# Shaping a minibinder against endoribonuclease YbeY

A tyrosine on a strand of the target offers a binder both an aromatic ring to lean on and a hydroxyl for hydrogen bonding. Phenylalanines, prolines and charged residues make up much of the remaining site. The target is endoribonuclease YbeY from Candidatus Jorgensenbacteria, or possibly one domain of it.

Target sequence: MTREDRAGRGRVEVAYDCFRFKHVAGTVARAVRAALFFGKKEKTAVFVFLVSDSVMAKINRETRGKNRATNVLSFVPPGGFPHPEAGDKNPYLGEIYLAPDFIKKSREDIAFLAIHAALHLLGYSHAQNNDRIEMEACEKKIYSAYVKHHHRN

Starting minibinder, 74 residues: MRIVKFYSESSNSELIYDIETKILNSYDADTGELVASGQGDISPGVPAWVVKKFGLTIEEALDLVDAVKEEEKK

All structures and binding changes described here come from computation, not measurement.

Initially, binder Val46 rests against that tyrosine, target Tyr97. The binder's first helix meets target Phe47, Phe49 and Pro84, while its second reaches Asp17, Lys58 and Ile59. Each variant makes substitutions in the best design so far and is compared with it.

## Variant 1

Ser37 to Thr with Gly45 to Tyr probably makes no difference to binding. Strand position 37 has no lasting target contact either way. The new loop tyrosine lies against target Phe75, Glu95 and Tyr97, but the added contact brings no evident benefit. The starting design stays.

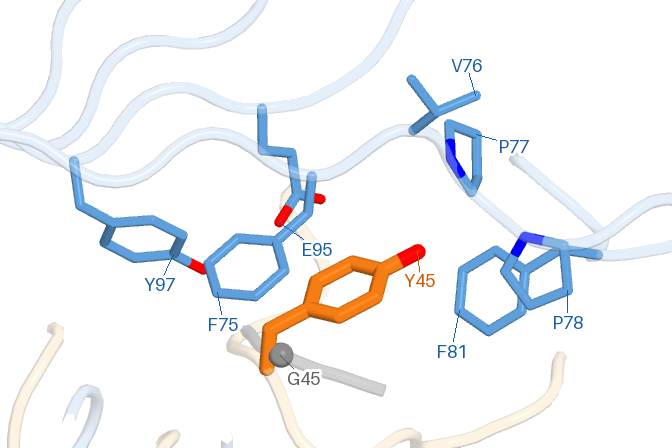
Gly45 to Tyr near target Phe75, Glu95 and Tyr97, with the old residue gray, the new orange and target residues blue. The close-ups each come from a single predicted structure, whose polar contacts are dashed; the discussion ignores those that don't recur across predictions.

## Variant 2

For Gln39 to Glu with Pro44 to Gly, the binding outlook is likely negative. Gln39 only grazes target Pro84 and Pro44 has no steady partner, so contacts explain little. The variant cannot be placed reliably, perhaps because glycine loosens the loop, and is dropped.

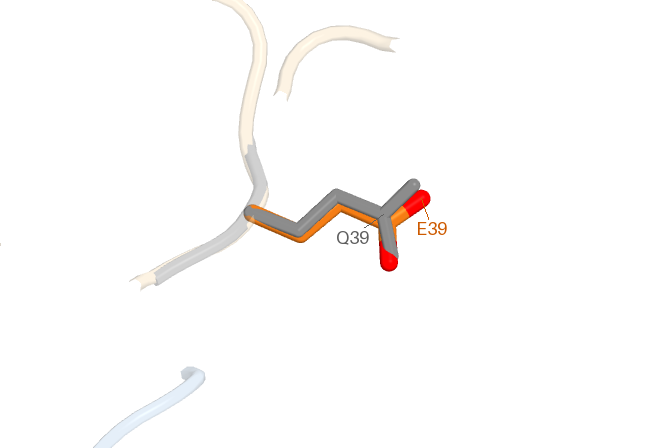
Gln39 to Glu, overlaid on the earlier pose, with no target residue near enough to draw.

## Variant 3

With Ile58 to Leu, the interaction is predicted to be undermined. On the second helix, isoleucine touches target Ala15, Tyr16, Asp17, Phe49 and Val51, with a backbone hydrogen bond to Asp17. Leucine is equally large but leaves the binding mode uncertain, suggesting that branching matters. Ile58 stays.

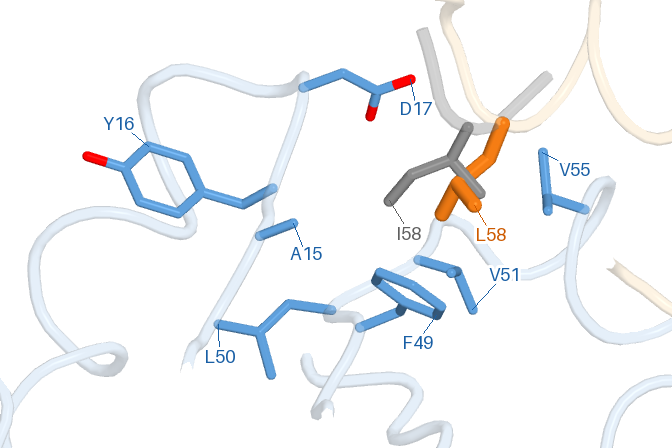
Ile58 to Leu among target Ala15, Tyr16, Asp17, Phe49 and Val51.

## Variant 4

Predicted affinity for the Asp41 to Glu, Val46 to Met variant goes up. Valine contacts target Phe49 and Tyr97, whereas methionine reaches Phe75, Pro77, Phe81, Tyr92 and Glu95. Its long, flexible side chain plausibly suits this largely aromatic pocket. Glu41 also settles against target Phe81 and may share the credit. Both are carried forward.

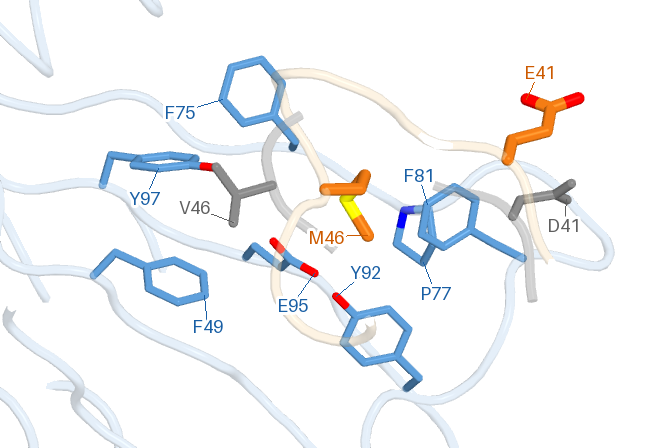
Val46 to Met and Asp41 to Glu, with target Phe75, Pro77, Phe81 and Tyr92.

## Variant 5

The computed consequence of Glu41 to Phe with Trp49 to Ala is greatly weakened binding. Tryptophan on the first helix spans target Phe81, Pro82 and Pro84, a surface that alanine presumably cannot cover. No dependable complex emerges, and neither substitution is kept.

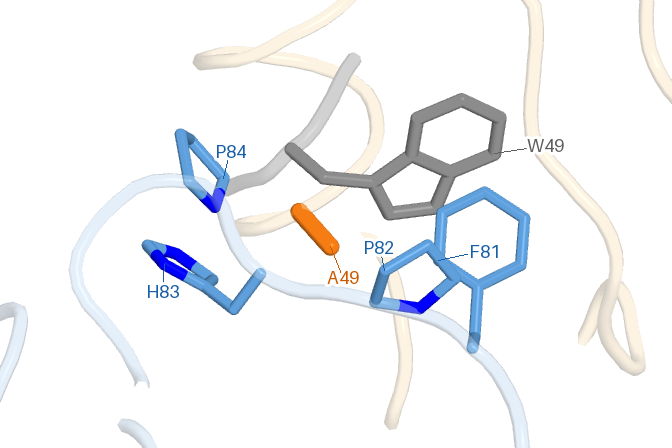
Trp49 to Ala beside target Phe81, Pro82 and Pro84.

## Variant 6

Ala48 to Glu, Glu59 to Pro, Asp63 to Asn and Val65 to Ser bring a steep decline in predicted affinity. Ala48 nestles among target Phe47, Phe49, Pro84 and Glu95, probably a poor home for an acid. Neutralizing Asp63 also forfeits its salt bridge to target Lys58. The variant has no clear placement and is set aside.

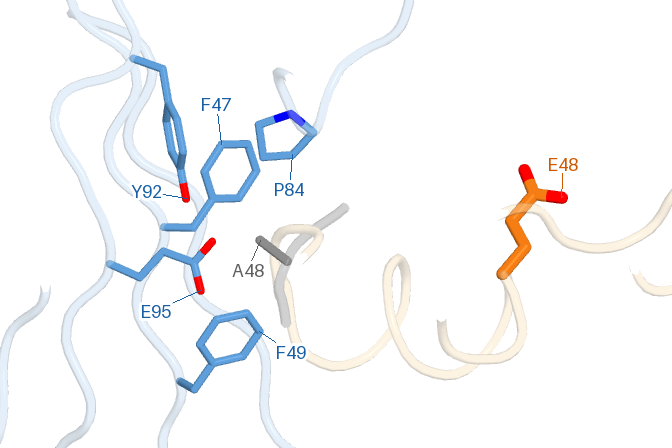
Ala48 to Glu, overlaid on the earlier pose, near target Phe47, Phe49 and Glu95.

## Variant 7

Gly45 to Asn, Met46 to Ile, Ala48 to Ile and Lys69 to Val probably impair binding severely. Branched isoleucines may fit the methionine's pocket badly and crowd the alanine's niche, though the modelled complex is too uncertain to tell. None is retained.

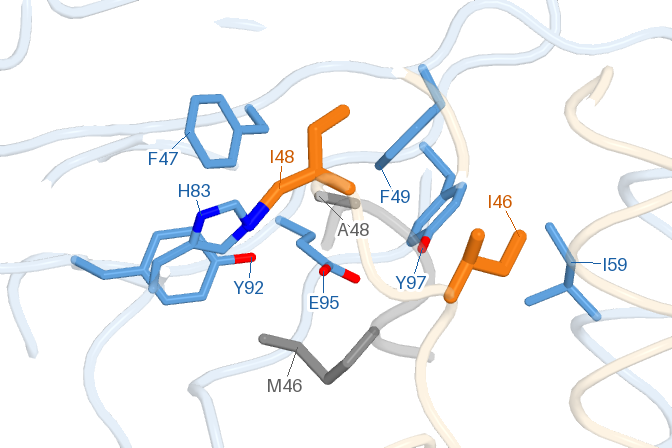
Ala48 to Ile and Met46 to Ile, with target Phe47, Phe49, Tyr92 and Tyr97.

## Variant 8

For Gln39 to Phe, Ile58 to Tyr, Leu62 to Tyr and Lys69 to Tyr, the predicted outlook is strongly negative. Ile58 already fits against target Phe49 and Val51, and Leu62 against Lys58 and Ile59, so bulky rings may overfill this helix face. No reliable arrangement is found, and the variant is discarded.

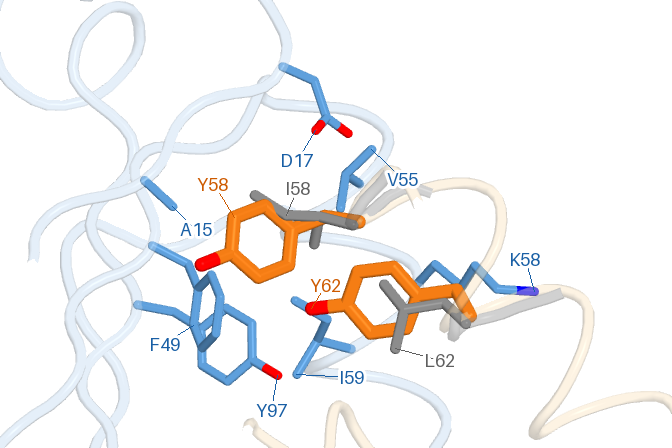
Ile58 to Tyr and Leu62 to Tyr, overlaid on the earlier pose, near target Phe49, Lys58 and Ile59.

## Variant 9

Due to Pro47 to Asn, the modelled interaction is greatly reinforced. At the start of the first helix, proline leans on target Phe49 and Tyr97. Asparagine instead hydrogen bonds to Tyr97 and makes a backbone hydrogen bond to target Glu95. Proline lacks both a backbone NH and a polar side chain, which likely explains the gain. This single substitution is carried forward.

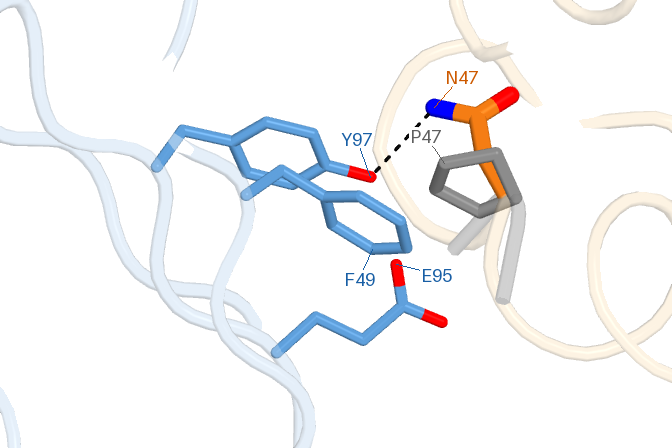
Pro47 to Asn beside target Phe49, Glu95 and Tyr97.

## Variant 10

With Glu41 to Pro, Lys52 to Arg, Lys53 to Gly and Leu62 to Val, predicted affinity goes up. Pro41 rests on target Phe81 and Pro82, where glutamate only skims Phe81. Arg52 preserves salt bridges to target Glu13 and Glu85, Val62 still meets Lys58 and Ile59, and Gly53 gives up Pro84. Binder Glu59 gains a salt bridge to target Lys58 as Asp66 loses one. All four are kept, their separate contributions unknown.

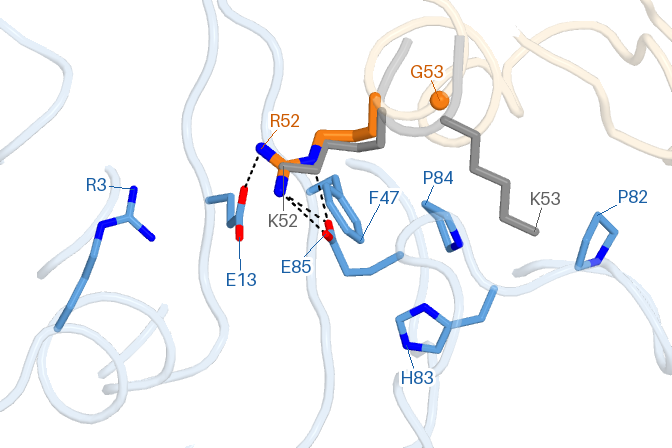
Lys52 to Arg and Lys53 to Gly near target Glu13, Phe47, Pro84 and Glu85.

## Variant 11

The expected consequence of Gly40 to Glu with Ala48 to Lys is much weaker binding. Lysine gains a salt bridge to target Glu85 but loses alanine's packing with Phe49 and Pro84, while binder Met46 slips off Phe75 and Glu95. The longer side chain seems to disturb its neighbours. Both are rejected.

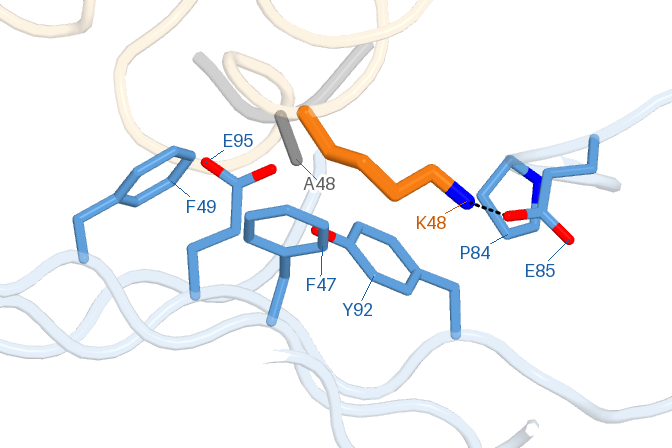
Ala48 to Lys among target Phe47, Glu85, Tyr92 and Glu95.

## Variant 12

Trp49 to Leu, Arg52 to Met, Glu59 to Asp and Asp66 to Gly put computed affinity far below the best design so far. They remove the broad ring facing target Phe81, Pro82 and Pro84, along with charges paired with target Glu13, Glu85 and Arg61. Any of these losses could matter, and the bound geometry is unresolved. None is adopted.

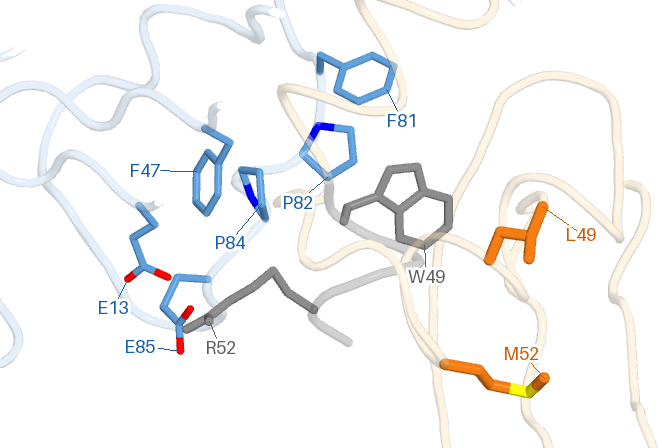
Arg52 to Met and Trp49 to Leu, overlaid on the earlier pose, near target Glu13, Phe81 and Glu85.

## Variant 13

Gln39 to Arg with Ala48 to Val is a probable impairment. Arg39 finds no steady partner. Val48 keeps the backbone hydrogen bond to target Glu95 but leaves Phe49, and binder Met46 again loses Phe75 and Glu95. Even modest extra bulk at position 48 appears unwelcome, and the pair is dropped.

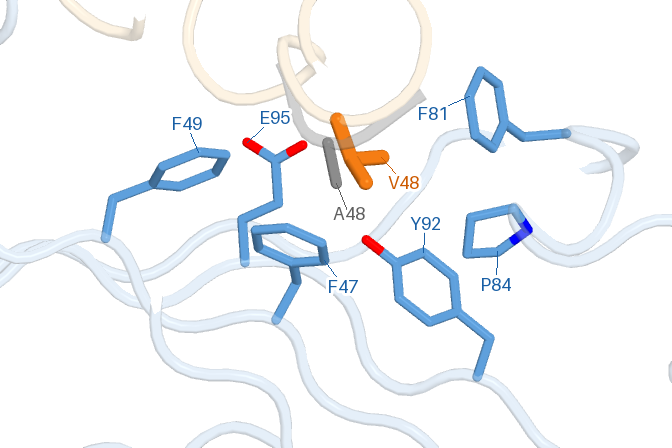
Ala48 to Val among target Phe47, Phe49, Pro84 and Tyr92.

## Variant 14

For Met46 to Tyr, Ile58 to Leu, Glu59 to Asp and Asp66 to Glu, the binding outlook is likely very negative. Tyr46 hydrogen bonds to the backbone of target Val76 but abandons Tyr92 and Glu95. Positions 58 and 59 lose their backbone hydrogen bonds to target Asp17, and position 66 its salt bridge to Arg61, suggesting a poorly anchored second helix. The variant is not kept.

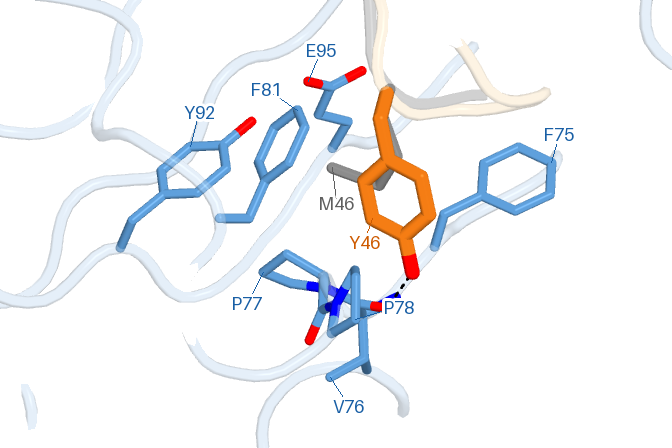
Met46 to Tyr beside target Phe75, Val76, Pro77 and Phe81.

## Variant 15

With Gly45 to Tyr, Met46 to Val, Arg52 to Lys and Val65 to Ile, the modelled interaction is badly undermined. Valine leaves the methionine's pocket for target Ile59 and Tyr97, and Tyr45 on target Phe75 and Pro78 apparently cannot compensate. Lys52 keeps arginine's partners, while Ile65 loses target Glu62. Nothing carries forward.

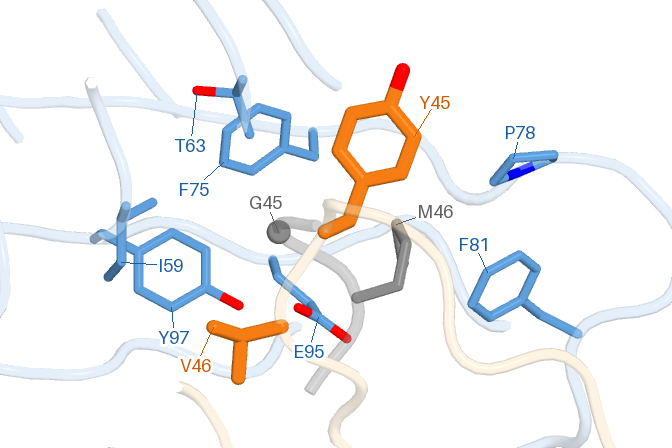
Met46 to Val and Gly45 to Tyr, with target Ile59, Phe75, Pro78 and Tyr97.

## Variant 16

With Gly40 to Ile, Pro41 to Asp, Gly45 to Tyr and Arg52 to Lys, predicted affinity goes down sharply. Ile40 reaches target Phe81, but Asp41 hardly meets that ring and binder Trp49 loses it. Tyr45 adds packing and Lys52 keeps the salt bridges, so disruption around Phe81 is a plausible cause. The set is rejected.

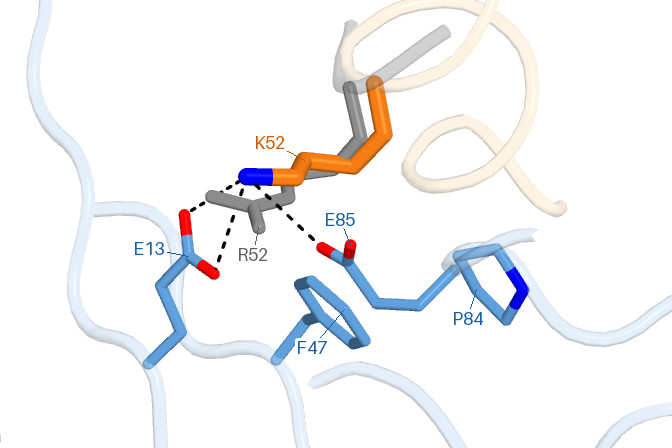
Arg52 to Lys near target Glu13, Phe47 and Glu85.

## Variant 17

The predicted consequence of Gly40 to Met, Val51 to Leu, Thr57 to Arg and Val65 to Asn is greatly weakened binding. Beforehand, Thr57 touches target Asp17 and Val65 touches Glu62, while the other two only brush the surface. Without a trustworthy complex the cause remains unclear, and the variant is set aside.

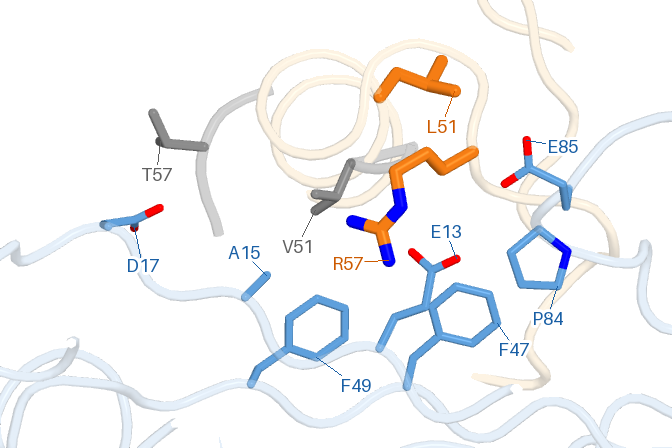
Thr57 to Arg and Val51 to Leu, overlaid on the earlier pose, near target Asp17, Phe47 and Phe49.

## What the target wants from a binder

The best design overall is variant 10, predicted to bind far better than the start. It carries Asp41 to Pro, Val46 to Met, Pro47 to Asn, Lys52 to Arg, Lys53 to Gly and Leu62 to Val.

Final sequence: MRIVKFYSESSNSELIYDIETKILNSYDADTGELVASGQGPISPGMNAWVVRGFGLTIEEAVDLVDAVKEEEKK

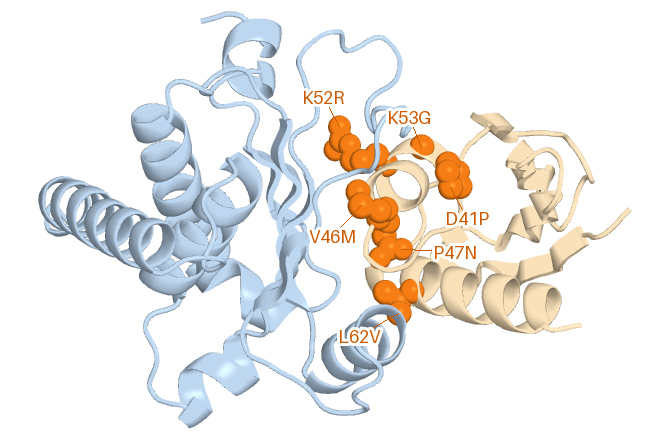
The final complex, with the target pale blue, the binder pale orange and side chains that differ from the start as orange spheres.

The predictions favor a core at binder positions 46 to 49: flexible methionine in the aromatic pocket, asparagine hydrogen bonding to target Glu95 and Tyr97, small alanine against Phe47 and Phe49, and broad tryptophan over Phe81, Pro82 and Pro84. Of these, only the asparagine's benefit is shown in isolation.

Around that core, they favor binder Pro41 beside target Phe81, a positive charge at position 52 for target Glu13 and Glu85, and isoleucine at 58 beside target Asp17. The favored second helix also presents a compact hydrophobic residue at 62 and acids toward target Lys58 and Arg61.

They disfavor leucine at 58 and, judging from combined substitutions, anything larger than alanine at 48, smaller residues at 49, and branched or aromatic residues at 46. Extra contacts alone do not ensure better predicted binding, particularly when they displace existing ones.